A phenylalanine, flanked by aliphatic side chains and a rim of charged ones, marks this site on the ATP-cone domain of the transcriptional repressor NrdR from Prochlorococcus marinus.

Target sequence: ITVIKRSESKETFSRSKLLNGLIRACEKTCIDNQKIESIVDEIEIQLQQRNMKEVSSSDLGEMVLGQLKGLSEVAYIRFASVYRQFNGIND

Starting 91-residue minibinder: QNILNMSLDELVDLMKLSPKEFVDFVAPNLSPSQGKLLRELFKKLKKGMSVDEVEEMLKNHGVNERIIMVIISKAKKYYGPPEYKKDIQDI

Backbone model:
Amino acid sequence: ITVIKRSESKETFSRSKLLNGLIRACEKTCIDNQKIESIVDEIEIQLQQRNMKEVSSSDLGEMVLGQLKGLSEVAYIRFASVYRQFNGIND
Amino acid sequence: QNILNMSLDELVDLMKLSPKEFVDFVAPNLSPSQGKLLRELFKKLKKGMSVDEVEEMLKNHGVNERIIMVIISKAKKYYGPPEYKKDIQDI
Repeated sequence: ITVIKRSESKETFSRSKLLNGLIRACEKTCIDNQKIESIVDEIEIQLQQRNMKEVSSSDLGEMVLGQLKGLSEVAYIRFASVYRQFNGIND
Repeated sequence: QNILNMSLDELVDLMKLSPKEFVDFVAPNLSPSQGKLLRELFKKLKKGMSVDEVEEMLKNHGVNERIIMVIISKAKKYYGPPEYKKDIQDI
């Protein structure tokens, strides 16, 4: 699956990039690395279920935020404040 | 303005403010002594004080935990290690 960045450049979806970004956003929260792996797994399942060849970075970001919303306000705010402003959701 | 009643997305919107605007918005939610401390801590953050030290000072002065979470999220965004934003942005 391909991620379409705000610059319109295309990158192959990377599990390791998603994992690393979540580890950073979830530092010193109640979300441990096992839960982070589960979040990544769920996002991969949702991408496969959509049967889409491409996803925008903004849509990917909202999928991540949907997973964080019920788990940690800290992680949600950290991720949203960086990802939305950088990737053009509410910049 | 009552930070304790703000939604997650309203709290994310606070992260768009400049550091000065953020401190001016948050300080009225604190006691006068806590507000003065917050202003001093943001000056010290600009000069290299760690976000962890800021968090400890706020806890030691009795700042509400939810308000601390909001302050620390802001501090991490602006004064945290470069990897913090890069890893999230790279998703």

Every structure and binding outcome here came from computation rather than experiment. Each mutant was built on, and compared with, the template, meaning the best binder up to that point.

## Mutant 1: I88->P

It would seem that I88->P left predicted affinity lower. From helix 6, the isoleucine had nestled among target G21, R24, A25, F79, V82 and Y83. Proline kept only V82, and the pose shifted. It probably both underfilled the pocket and disturbed the helix, having no backbone NH to donate.

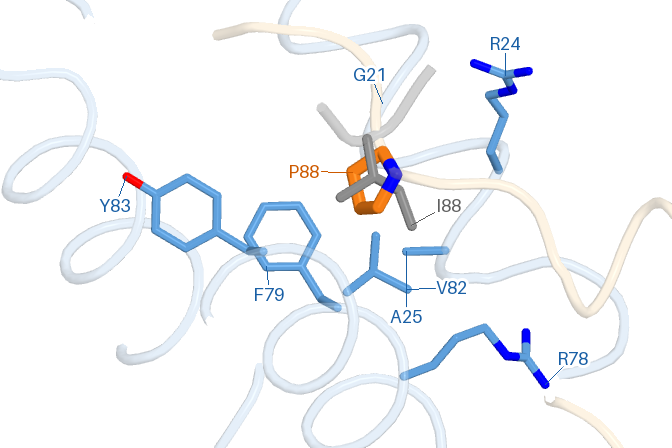
I88->P, with the old side chain gray, the new one orange, and target residues including R24, F79 and V82 blue. Here and below, any dashes link polar atoms that lie close in one sampled model; the discussion ignores those that don't recur across predictions.

## Mutant 2: V12->F/E83->Y/I91->Y

With V12->F/E83->Y/I91->Y in place, the binder was predicted to fall far short of the template. V12 had touched target Y76, I77 and A80, E83 had met target R24, and I91 had occupied the pocket around target L18. No reliable pose emerged, so crowding by the new rings was only a guess.

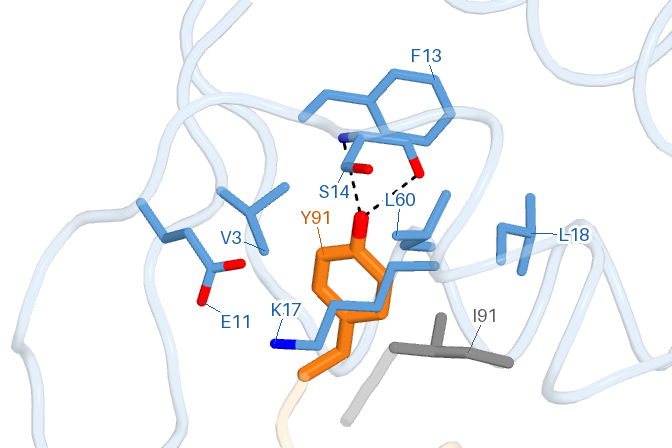
I91->Y near target F13, K17, L18 and L60.

## Mutant 3: L8->Y

Engineered into the template, L8->Y roughly preserved modelled binding. This helix 1 position kept target E73 and Y76 while trading I77 for K69, suggesting room for a larger side chain but little reward for one. Leucine stayed.

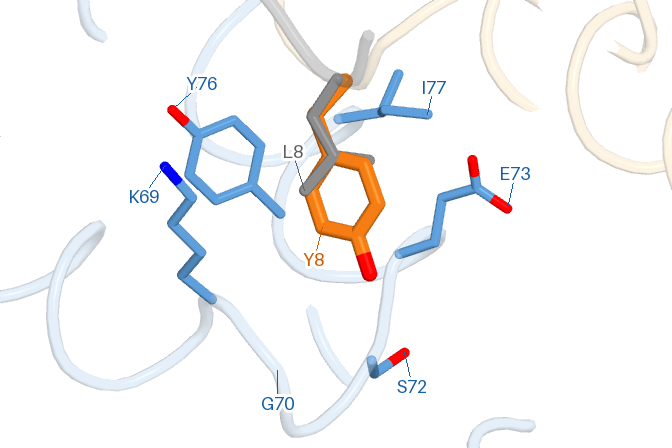
L8->Y beside target K69, E73, Y76 and I77.

## Mutant 4: I91->V

I91->V appeared to leave computed affinity higher. The binder's last residue still lay against target L18, L60, F79 and Y83, though it gave up G21 and a backbone hydrogen bond to K5. Binder V12 also gained target S81. Valine, one carbon smaller, may have seated more comfortably in this hydrophobic pocket, and it joined the template.

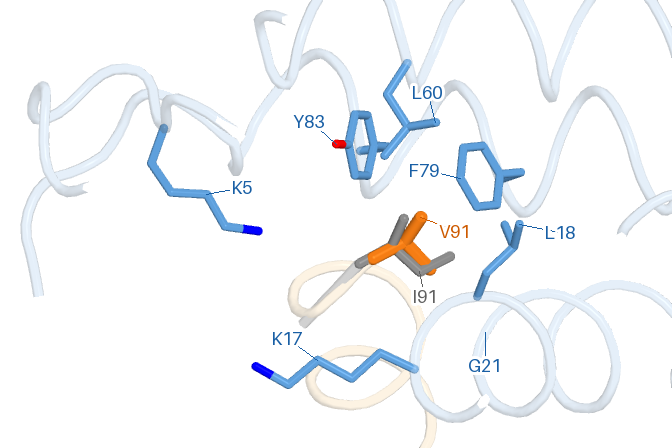
I91->V among target L18, L60, F79 and Y83.

## Mutant 5: V91->P

With V91->P in place, the modelled binder badly underperformed the template. Proline recovered the backbone hydrogen bond to target K5 and kept Y83, but lost L18, L60 and F79. Filling the pocket apparently mattered more than making that bond.

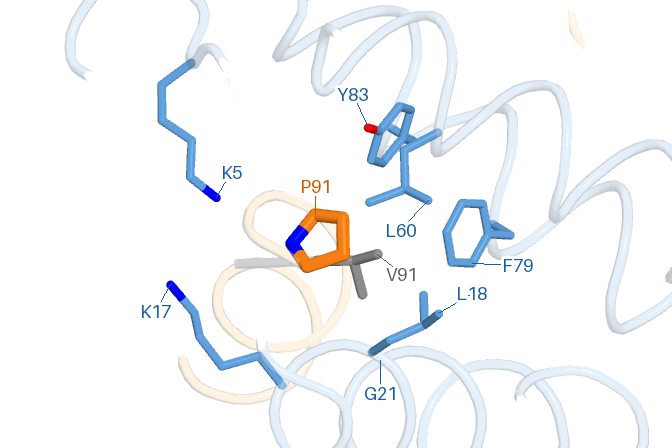
V91->P with target K5, L18, F79 and Y83.

## Mutant 6: S73->A

Introducing S73->A tightened predicted binding. Serine and alanine alike only grazed target I77 and R78 from helix 5. Nearby, binder M69 gained target E73, and binder K76 lost a like-charge approach to target R78. Alanine favors helices and has no hydroxyl to desolvate, either of which could have helped. The change was carried forward.

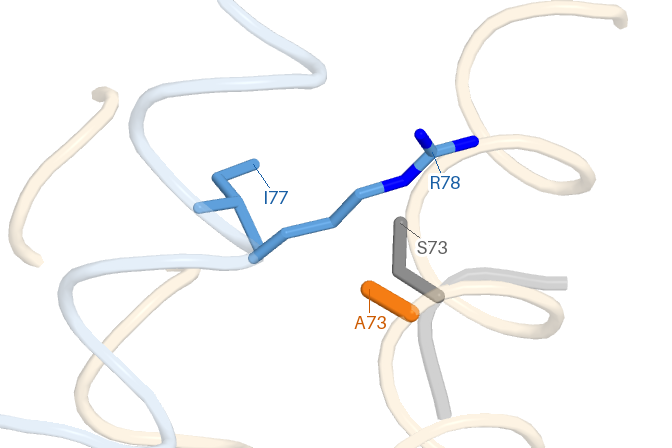
S73->A next to target I77 and R78.

## Mutant 7: M15->Q/D52->E/V91->R

It would seem that M15->Q/D52->E/V91->R left predicted affinity far lower. M15 had rested on target S81, D52 had paired with target K28, and V91 had contacted target L18, F79 and Y83. The mutant could not be placed with confidence. A charge in the hydrophobic pocket was a plausible culprit, but arginine was never tested alone.

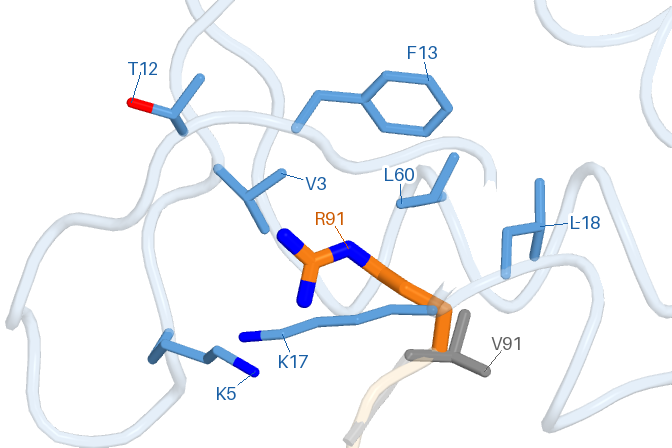
V91->R near target K5, K17, L18 and L60.

## Mutant 8: K76->S/D87->H/I88->E

Carrying K76->S/D87->H/I88->E, the binder was computed to trail the template by a wide margin. Serine lost the salt bridge to target E27, histidine lost the one to target R24, and glutamate merely brushed target R24 and V82. Burying a carboxylate is costly, which may explain the vacated pocket, although the three effects could not be separated.

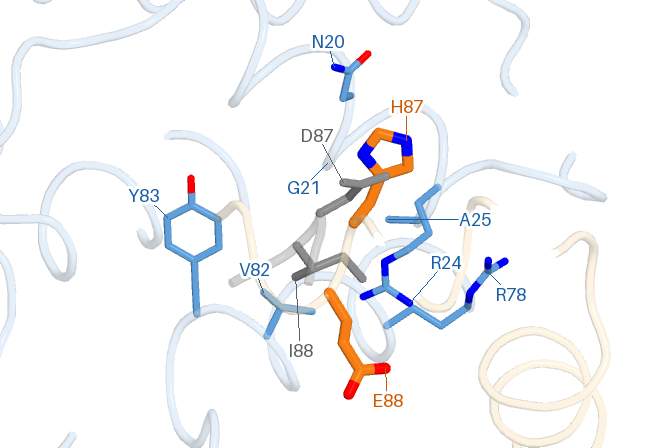
I88->E and D87->H with target N20, R24 and V82.

## Mutant 9: K77->I

Built into the template, K77->I loosened modelled binding. The helix 5 lysine had hydrogen-bonded to target Q85 and the backbone of S81. Isoleucine leaned on target V82 instead, and that nonpolar contact apparently did not repay the lost bonds.

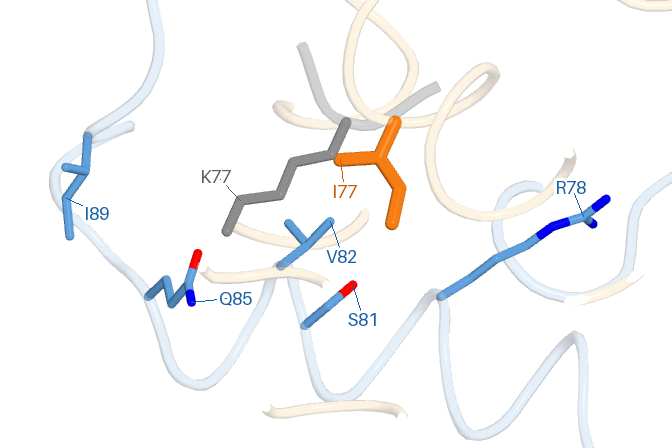
K77->I beside target S81, V82 and Q85.

## Mutant 10: I88->T

I88->T appeared to leave computed affinity much lower. Of the whole pocket that isoleucine had filled, threonine just skimmed target V82, and binder Y84 and D87 lost target R78 and N20, respectively. Threonine shares isoleucine's beta branch, but was probably too short and polar here.

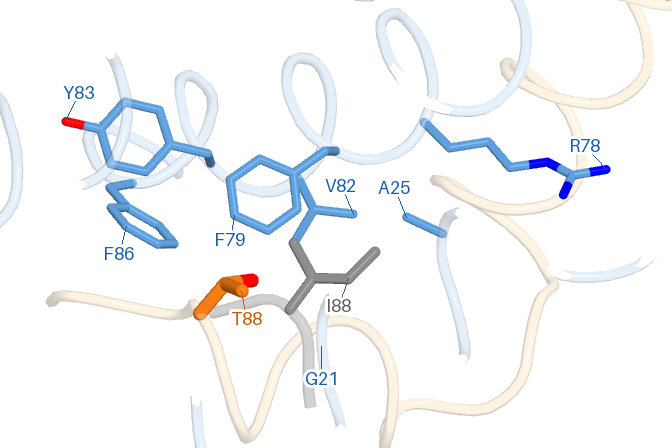
I88->T with target G21, A25, F79 and V82.

## Mutant 11: M15->L/Y78->L/K85->Y

With M15->L/Y78->L/K85->Y in place, predicted binding fell far below the template's. Positions 15 and 85 still met target S81 and V82, respectively, and position 78 had no stable partner either way. Elsewhere, binder K77 lost its bond to the target S81 backbone and I88 lost target G21. These modest differences did not readily explain so large a drop.

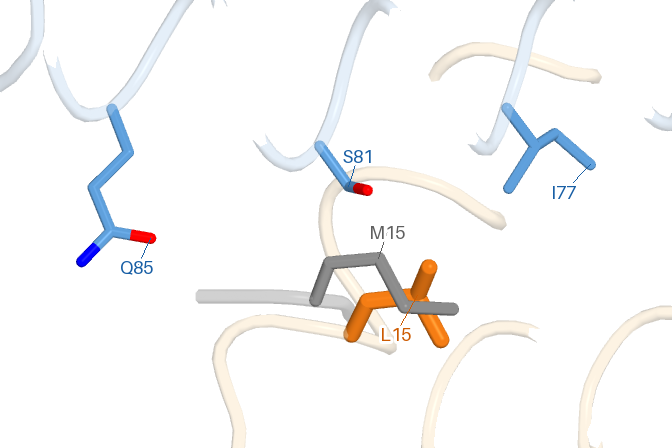
M15->L near target I77, S81 and Q85.

## Mutant 12: I88->K

Engineered into the template, I88->K greatly loosened modelled binding. Lysine held none of isoleucine's contacts, and its helix 6 neighbors K85 and Q89 came off target V82. A positive charge presumably suited neither the nonpolar pocket nor the target arginines bordering it.

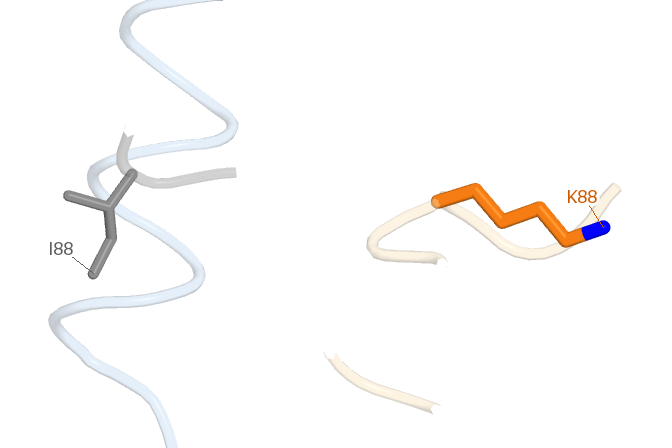
I88->K, with the old binder laid onto the new pose and no target residue near enough to draw.

## Mutant 13: I71->V

It would seem that I71->V left predicted affinity about where it was. Neither residue engaged the target consistently from this helix 5 position, so trimming a carbon probably went unnoticed at the interface. The template kept isoleucine.

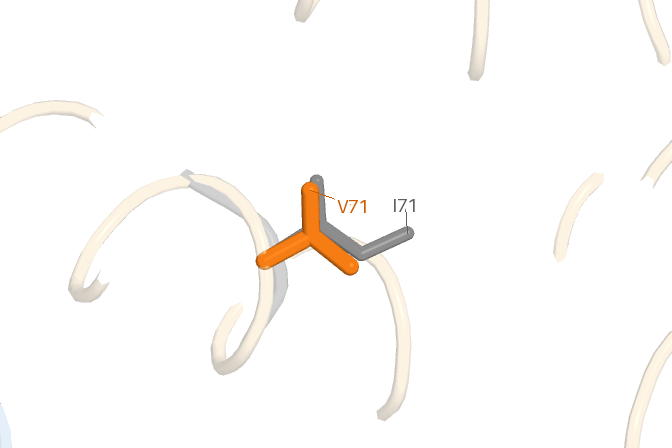
I71->V, with no target residue within drawing range.

## Mutant 14: D87->N

With D87->N in place, the binder was predicted to roughly match the template. The neutral amide still lay against target N20 and R24 but lost the salt bridge to R24. That charge pair may have added little, as often happens when water competes. Aspartate was retained.

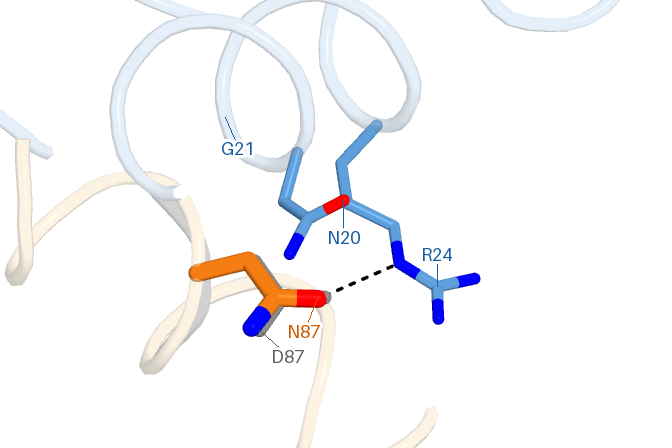
D87->N beside target N20, G21 and R24.

## Mutant 15: Q1->S/L11->Q/Y78->N

Introduced together, Q1->S/L11->Q/Y78->N tightened computed binding. Position 1 had no lasting contact before or after, Q11 touched target I77 more lightly than leucine had, and N78 newly grazed target D91. Binder M15 and A73 settled onto target I77 as L8 left it, and D9 drew against target Y76. Repacking may have supplied the gain, but no single change could be credited. All three entered the template.

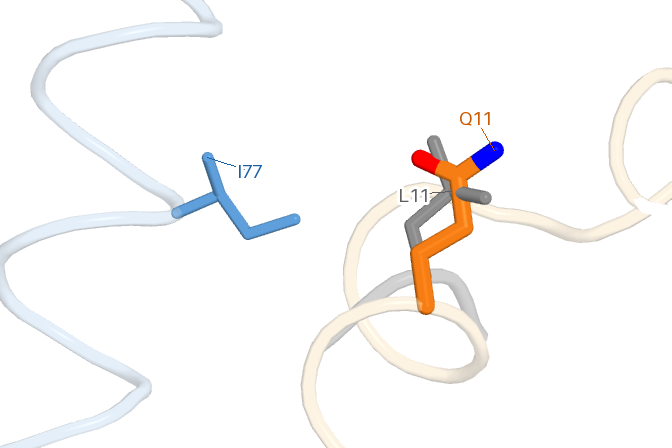
L11->Q next to target I77.

## Mutant 16: Q11->I

Q11->I appeared to leave modelled affinity essentially unchanged. Isoleucine made fuller contact with target I77, and binder L8 returned there too, but M15 and A73 withdrew. The exchange looked roughly even, and glutamine stayed.

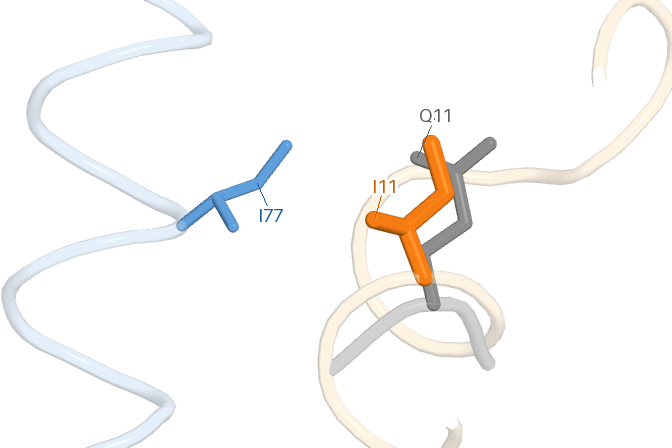
Q11->I beside target I77.

## Mutant 17: Q11->I/I68->L/N78->M

Carrying Q11->I/I68->L/N78->M, the binder was computed to be about level with the template. The same exchange occurred around target I77. In helix 5, position 68 still lacked a regular partner, and methionine lost asparagine's faint touch on target D91 at no evident cost. None of these changes was kept.

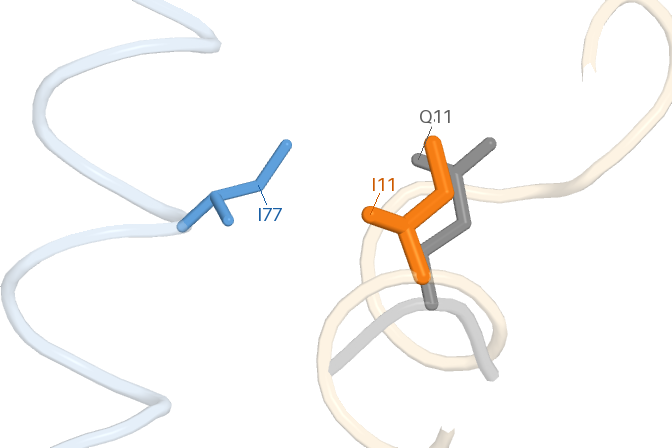
Q11->I in the triple mutant, with target I77.

## Mutant 18: V12->M

Built into the template, V12->M loosened predicted binding. Methionine kept target I77 and A80 and added S81, but binder D9 lost its hydrogen bond to target Y76 and its salt bridge to target R84. The longer side chain may have nudged helix 1 away from those partners.

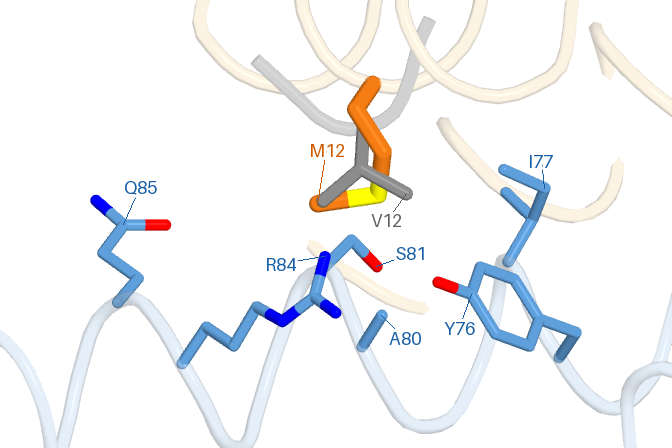
V12->M among target Y76, I77, A80, S81 and R84.

## Mutant 19: I88->M

It would seem that I88->M left computed affinity lower. Methionine retained most of the pocket, trading target Y83 for R78. Staying hydrophobic probably limited the damage, but a flexible, unbranched chain apparently fitted less well than isoleucine.

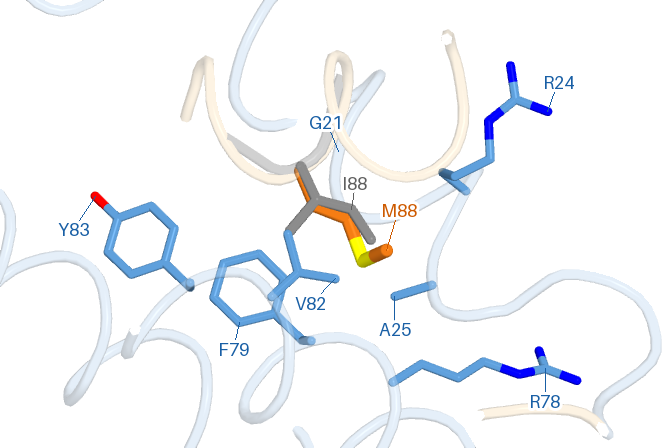
I88->M with target R24, R78, F79, V82 and Y83.

## What the predictions favored

Mutant 15 was the best overall, with far better predicted binding than the start and a confidently modelled interface. It carried Q1->S/L11->Q/S73->A/Y78->N/I91->V.

Final sequence: SNILNMSLDEQVDLMKLSPKEFVDFVAPNLSPSQGKLLRELFKKLKKGMSVDEVEEMLKNHGVNERIIMVIIAKAKKNYGPPEYKKDIQDV

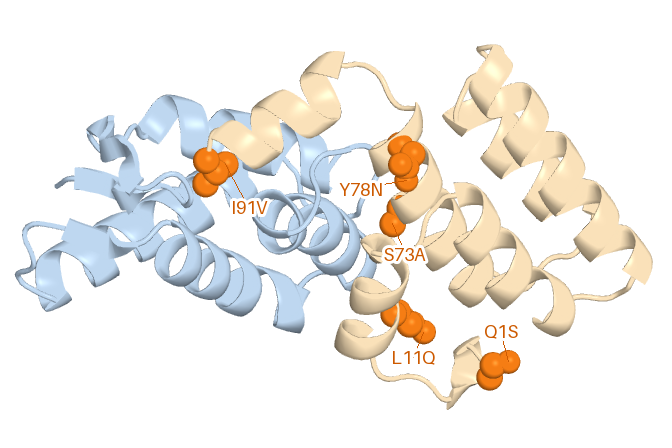
The final complex, with the target pale blue, the binder pale orange, and side chains that differ from the start as orange spheres.

Above all, the predictions favored two branched hydrophobic anchors near the binder's C terminus: isoleucine at 88, between target G21, A25, F79 and V82, and valine at 91, against target L18, L60, F79 and Y83. Around target I77, they preferred compact side chains, valine at 12 and alanine at 73, while binder positions 8 and 11 were more forgiving.

Among polar contacts, they favored lysine at 77, which ended up against target S81 and V82 and paired with target D91, and probably D9 reaching target Y76 and R84. The charge on binder D87 looked dispensable. The things to avoid, by these predictions, were proline at either anchor, polar or charged residues at 88, extra length at 12, and a nonpolar replacement for K77.